# A nanobody against bacterial hydroxyacylglutathione hydrolase

The target was a bacterial hydroxyacylglutathione hydrolase.

Target sequence: MAHDLQLVPIPAFTDNYVWIVHDGRSALAVDPGDAQPVRRWLAERNVTLKAILITHHHADHTGGAVELAKETGATIFGPANEPLPRCDMPLHGDEVIDSPGDLPIAFTVIAVPGHTRGHIAYYGNGWLFCGDTLFSAGCGRLFEGTAEQLFASLERLKALPDDTAVCSAHEYTLKNLAFAECVEPDNDAIRDYRAWCESRRAANKPTLPSTIGREKAVNPFFRVERKTIGERLSEHFGTIATTPLERFRLLRAWRDRF

Starting nanobody, numbered sequentially along the chain: QVQLQESGGGLVQAGDSLRLSCAASGRSISEYTMGWFRQAPGKEREFVAASGKYTVYADSVKGRFTISRNNAKNTVYLQMNSLKPEDTAVYYCVAYEQYDPDGSTPPFPKEYWGQGTQVTVSS

Here is the predicted structure of the unmutated complex.
Amino acid sequence: MAHDLQLVPIPAFTDNYVWIVHDGRSALAVDPGDAQPVRRWLAERNVTLKAILITHHHADHTGGAVELAKETGATIFGPANEPLPRCDMPLHGDEVIDSPGDLPIAFTVIAVPGHTRGHIAYYGNGWLFCGDTLFSAGCGRLFEGTAEQLFASLERLKALPDDTAVCSAHEYTLKNLAFAECVEPDNDAIRDYRAWCESRRAANKPTLPSTIGREKAVNPFFRVERKTIGERLSEHFGTIATTPLERFRLLRAWRDRF
Amino acid sequence: QVQLQESGGGLVQAGDSLRLSCAASGRSISEYTMGWFRQAPGKEREFVAASGKYTVYADSVKGRFTISRNNAKNTVYLQMNSLKPEDTAVYYCVAYEQYDPDGSTPPFPKEYWGQGTQVTVSS
């Protein structure tokens, strides 16, 4: 019968999370850039890895996937339009994946180009595995896509239910909140969230997952339509930014230099 | 390398069913994740279904289309039920070769495509 699904962030490298979904017997891993912490976690709990979900091609998201798949027999799902070291089940967007890892969960695959050209996200069970497209209080840099693409991708994610857990791949929340306060100095939600995140990080605990609802309150890249953000952008750049897309471009440019 | 030939396309009425076949030669389909794509005039190619260790469907066809295979005949099928005019397209069979992890630079997976078969659904 179905077991309760549990969601676990496993730290890797300086600031990555490998997300694990498991029922105590079987697991899937999202973006396992390093095999070692995943292998250790699996062994400690005697859990079998059955599936690996890749969001994009960067090495800190893919670097452990082949090794883990060879050791465990896990199936690698990943974006068809990304240069992956291995991909058993190529994904294009708009697919529904039933029971990956033999877990009772279905994922809708969402194409989210911008950070990389073929980036995808996985949405299921109220969880969003968005890689480097959406961070708490931030968004990914543009390496391969355009501002138009990334903005459209973020708007697509923003449309998910407010209680959706945002399972971003990096612990960037405090750095992103420093920028967010600069953009919206009078937003009490940002100040309060920063205080909570500081206490979490002081205790060596994740700030993630966030939620879509949280991001609507604190993430400047979700808030480009706010008049106060438009005014702050005009003050900073000395020009008028009137459309949401132009405001998004300016925010991304400001964050890149920040 | 595998060679793929689709057949079974044609002109049908909305609500009808149609079964496409993809005959493979050169290599066994058991060595590949096999899939179907379609391309309507003036549009980009879009994913329809894939069969490997798992079976996945595009949301637009889930519940109406079924991918299957017969390894003894080295053939992949797409059963299309409750057809709509929006399903009008050229349908392509594809085989995905898994990329070997010994590569030092990750290329895109190798893809082997058929020639396509036209499906036209009239209203």

All structures and binding effects described here were computed, and none was measured.

## Round 1: Y57E and P107I

With Y57E and P107I, the nanobody's predicted association with the target deteriorated sharply. In the starting design, Y57 of CDR2 formed a backbone-to-backbone hydrogen bond with target V96, while P107 of CDR3 grazed target P83 and L84. The variant could not be placed reliably on the target, so its contacts were unknown, and this round could not divide the blame between the mutations. The starting design remained the current lead.

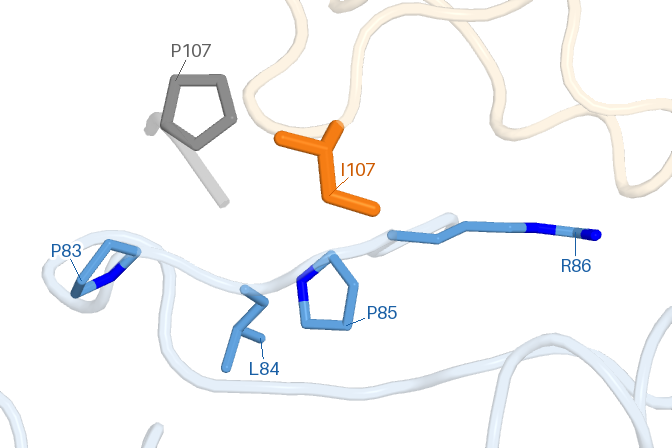
P107I laid onto the earlier pose near target P83, L84, P85 and R86, with the old side chain gray, the new one orange and target residues blue. Dashes in these pictures mark polar contacts in a single prediction; some don't hold up in repeat predictions, and the text doesn't count them.

## Round 2: T33V

In the T33V variant, the modelled interaction was greatly strengthened. T33 of CDR1 had rested against target M89 and P90 and hydrogen-bonded to the backbone of target D88. Valine, similar in shape but with a methyl in place of the hydroxyl, gave up the bond and kept the packing. This nonpolar patch apparently suited a fully nonpolar partner better.

Other contacts shifted too. Nanobody Y96 gained packing against target H92, and nanobody K53 traded its hydrogen bond to the target G73 backbone for contact with T75, coming close to the like-charged R86. T33V was carried forward.

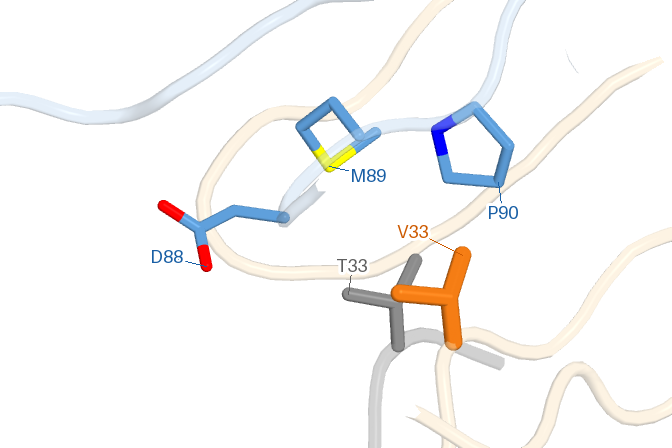
T33V beside target D88, M89 and P90.

## Round 3: V56I

The binding outlook for V56I was likely neutral. V56 of CDR2 lay against target M89, E95 and I97, and isoleucine touched M89 and E95 but no longer I97. The site seemed to accommodate an extra carbon without rewarding it, and the current lead kept valine.

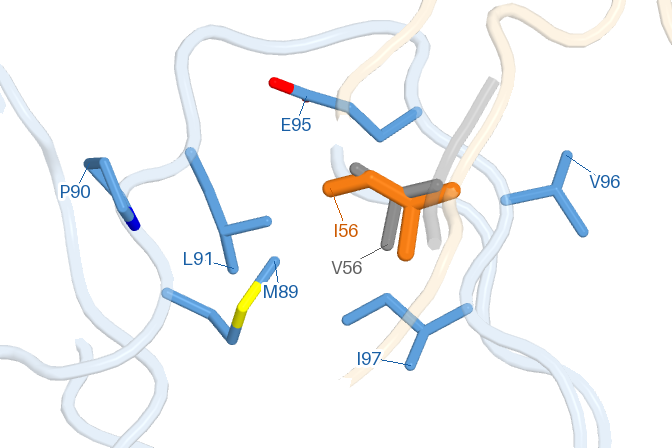
V56I among target M89, E95, V96 and I97.

## Round 4: Y99F

With Y99F, predicted association held about level. Y99 of CDR3 had only brushed target P85 and R86, whereas phenylalanine settled against R86. Neither that closer contact nor the loss of the hydroxyl appeared to matter much. The mutation was not retained.

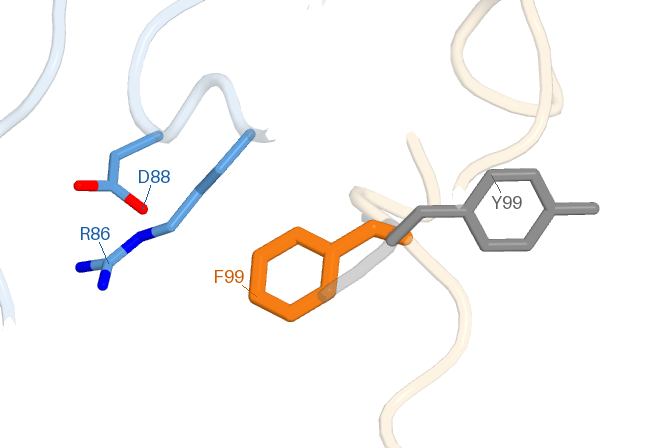
Y99F near target R86 and D88.

## Round 5: Y57E

In the variant carrying Y57E without a partner mutation, the computed interaction was severely weakened. No dependable binding arrangement emerged, so this mutation could have accounted for the first round's result by itself.

The contacts did not explain the loss, since glutamate could in principle make the same backbone bond to target V96. The tyrosine ring may have supported the nanobody's own structure, or a negative charge may have been unwelcome near target D94, E95 and D98. Y57 stayed.

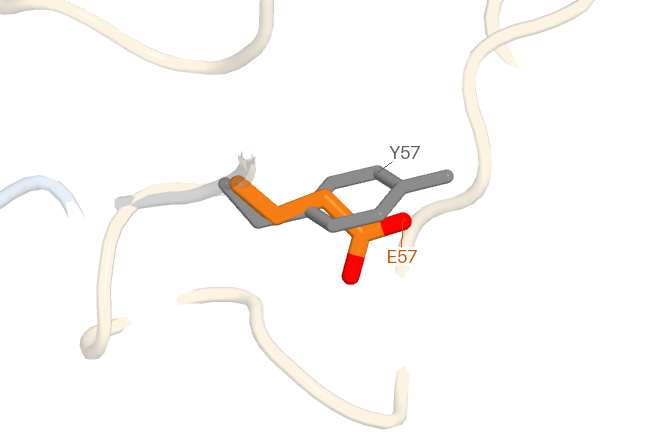
Y57E laid onto the earlier pose, with no target residue close enough to be drawn.

## Round 6: V56T and P106K

For V56T with P106K, the predicted outlook was strongly negative. Nanobody V56 had nestled against target M89, E95 and I97, and P106 of CDR3 had skimmed target P83, L84 and P85. The variant's position on the target was too uncertain to give new contacts. Threonine brought a hydroxyl into a largely nonpolar site, while lysine replaced a rigid ring with a flexible, charged chain. Either could have been responsible, and both were dropped.

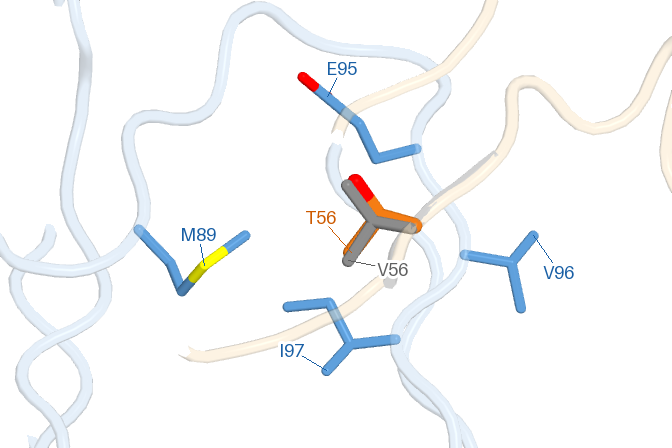
V56T laid onto the earlier pose beside target M89, E95, V96 and I97.

## Round 7: V56I and Y99P

With V56I and Y99P, predicted association improved. Nanobody I56 covered target M89, E95 and I97, as valine had. P99 made no persistent target contact in place of tyrosine's slight ones, but nanobody P106 now sat firmly against target L84.

Because V56I alone had been neutral, the gain probably involved Y99P, either independently or together with the isoleucine. Proline restricts the backbone and may have steadied a useful shape of CDR3. The double variant became the current lead.

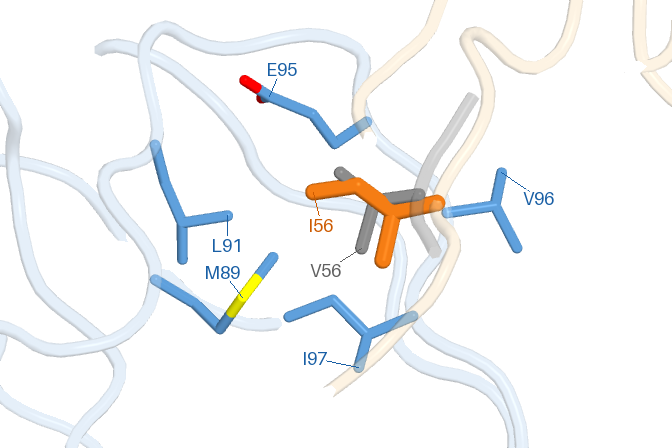
V56I near target M89, L91, E95, V96 and I97.

## Round 8: Y54L

In the Y54L variant, the modelled interaction was much weaker. Y54 of CDR2 had spread across target T75, F77, M89 and P100 and hydrogen-bonded to the backbone of target G101. With leucine, no credible complex was obtained. Although hydrophobic, leucine lacks both the flat ring and the hydroxyl, and presumably could not bridge from the target's strands to the adjoining loop. Tyrosine was kept.

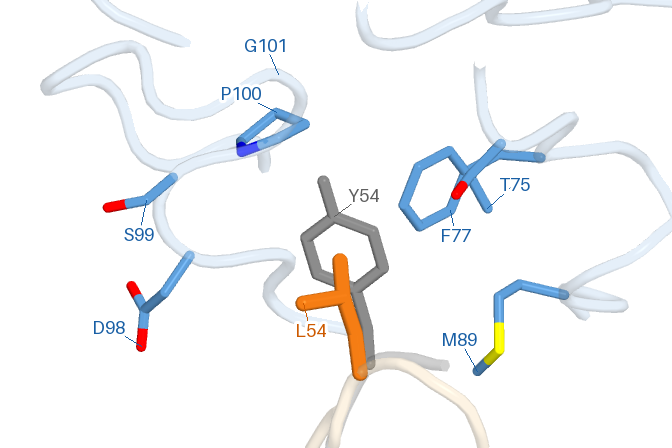
Y54L laid onto the earlier pose among target T75, F77, M89, P100 and G101.

## Round 9: I56W

The computed outlook for I56W was strongly negative. Nanobody I56 had fitted against target M89, E95 and I97, but the tryptophan variant found no well-defined placement. A site that accepted valine and isoleucine probably lacked room for a rigid indole. The current lead was unchanged.

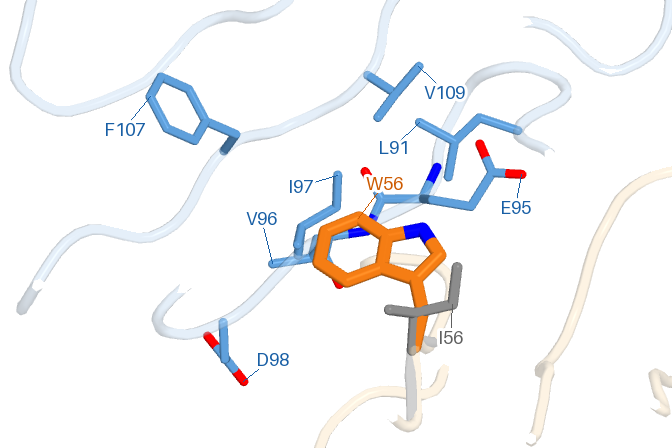
I56W laid onto the earlier pose near target L91, E95, V96 and I97.

## Round 10: Y54F

With Y54F, predicted association deteriorated steeply. Phenylalanine still met target F77 and M89, but lost tyrosine's hydrogen bond to G101 and its contacts with T75 and P100. Nanobody V33 also left target M89. Nanobody K53 regained its bond to the target G73 backbone and reached D88, evidently without compensating.

Since only a hydroxyl had been removed, its bond appeared to anchor the ring across the whole patch, a reading that also fitted the leucine result. Y54 was again retained.

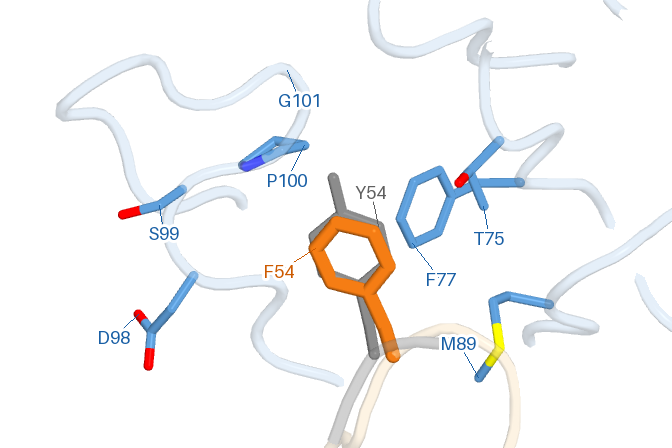
Y54F among target T75, F77, M89, P100 and G101.

## Round 11: P107R

In the P107R variant, the computed interaction was greatly strengthened. Nanobody P107 had made only glancing contact with target P83 and L84, whereas R107 formed a backbone-to-backbone hydrogen bond with L84. Nanobody P99 also came to rest against target R86, C87 and D88, although V33 lost touch with target P90.

Proline has no backbone NH to donate, so replacing it may have let CDR3 pair with this target loop. No salt bridge appeared for the arginine, leaving the value of its charge unproven. P107I, seen only alongside Y57E, offered no fair comparison. P107R joined the current lead.

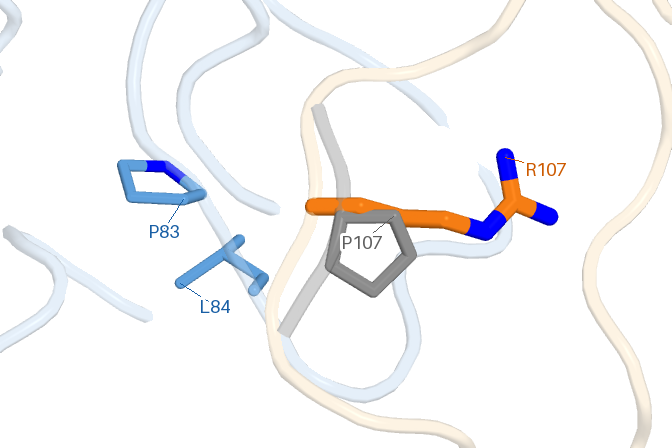
P107R beside target P83 and L84.

## Round 12: T105I

The binding outlook for T105I was likely negative. T105 of CDR3 had grazed target L84, and isoleucine added only a faint contact with P85. Nanobody V33 recovered target P90, but CDR3 lost ground: its P99 left target D88, its P101 lost a backbone hydrogen bond to target R86, and its S104 lost backbone pairing with target P85. Threonine may therefore have mattered through the loop shape it supported, and it was kept.

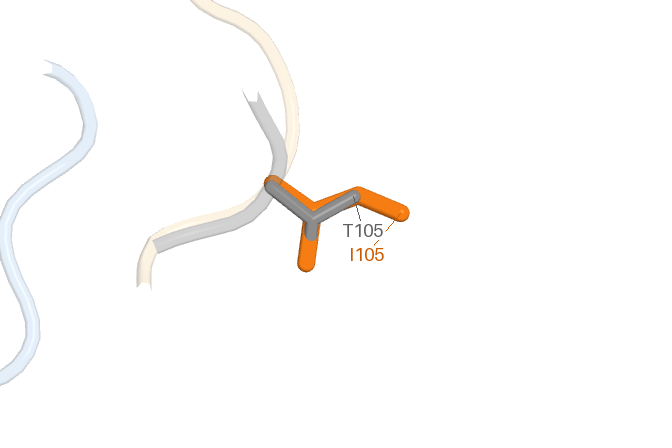
T105I, with no target residue close enough to be drawn.

## Round 13: I56F and P109Y

With I56F and P109Y, modelled association fell off sharply. In the current lead, I56 lay against target F77, M89 and E95, and P109 of CDR3 against target A80 and P90. The variant yielded no trustworthy arrangement. Both mutations put aromatic rings where compact side chains had fitted, so crowding was plausible, as with I56W, but their effects could not be separated. Neither was adopted.

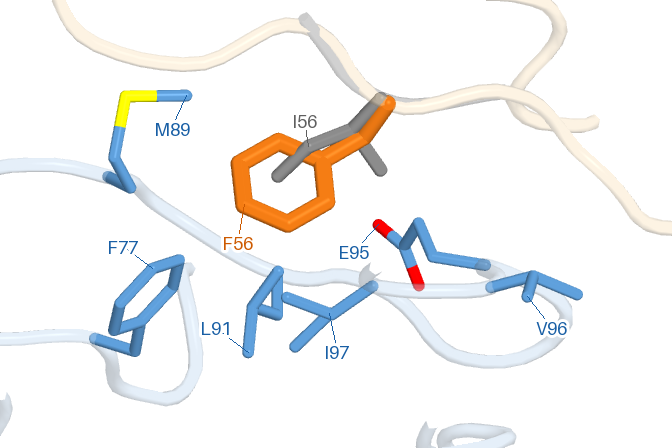
I56F laid onto the earlier pose among target F77, M89, E95 and I97.

## Round 14: D59W

In the D59W variant, the predicted interaction was essentially preserved. Like the aspartate at this CDR2 position, tryptophan paired its backbone with that of target D94 and leaned against target V96. Such a large change in size and charge with so little effect suggested that the main chain did most of the work. The current lead kept D59.

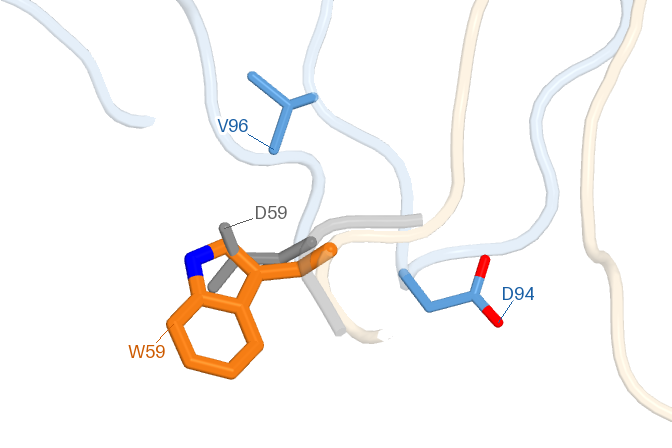
D59W beside target D94 and V96.

## Round 15: Y57F

The binding outlook for Y57F was likely neutral. Nanobody F57 maintained the backbone hydrogen bond with target V96. The hydroxyl thus seemed dispensable here, unlike at position 54, and the contrast with Y57E pointed to a need for the ring or an intolerance of negative charge. The mutation was not carried forward.

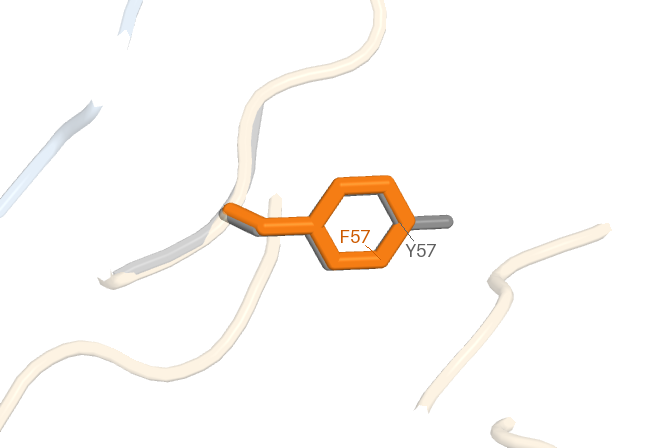
Y57F, with no target residue close enough to be drawn.

## The final design

The best design came from round 11 and carried T33V, V56I, Y99P and P107R. It was predicted to bind far better than the starting nanobody, with a confidently modelled interface.

Final sequence: QVQLQESGGGLVQAGDSLRLSCAASGRSISEYVMGWFRQAPGKEREFVAASGKYTIYADSVKGRFTISRNNAKNTVYLQMNSLKPEDTAVYYCVAYEQPDPDGSTPRFPKEYWGQGTQVTVSS

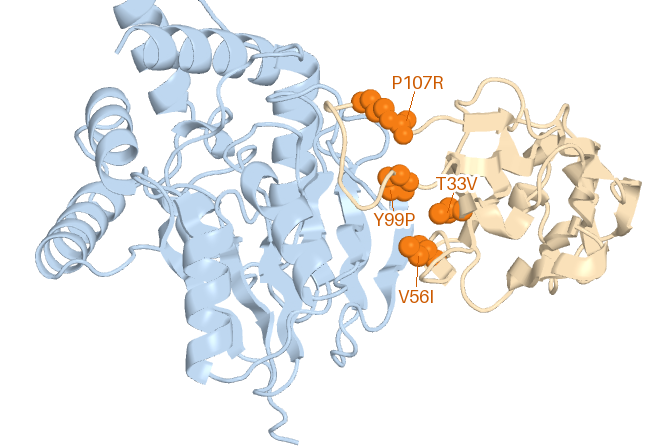
The final complex, with the target pale blue, the nanobody pale orange and the side chains that differ from the start as orange spheres.

## What the target wanted from a binder

The predictions favored a close nonpolar fit around target M89, supplied by the nanobody's valine at 33, valine or isoleucine at 56, and tyrosine at 54, whose hydroxyl reached the target G101 backbone. Along the target strand containing D94 and V96, they favored backbone pairing, with an aromatic residue at nanobody position 57 and apparent latitude at 59.

Against the target loop from A80 to D88, they favored a CDR3 able to make backbone hydrogen bonds, best achieved with proline at 99, threonine at 105 and arginine in place of proline at 107. Other modelled contacts were never tested by mutation: nanobody F37, F47 and Y96 around target H92, nanobody F108 against target N81 to P83, and salt bridges from nanobody K53, K62 and D102 to target D88, D98 and K70, respectively.

The predictions argued against removing the hydroxyl at nanobody position 54, and against tryptophan at 56, glutamate at 57 and isoleucine at 105. V56T with P106K and I56F with P109Y were also disfavored, though only as pairs.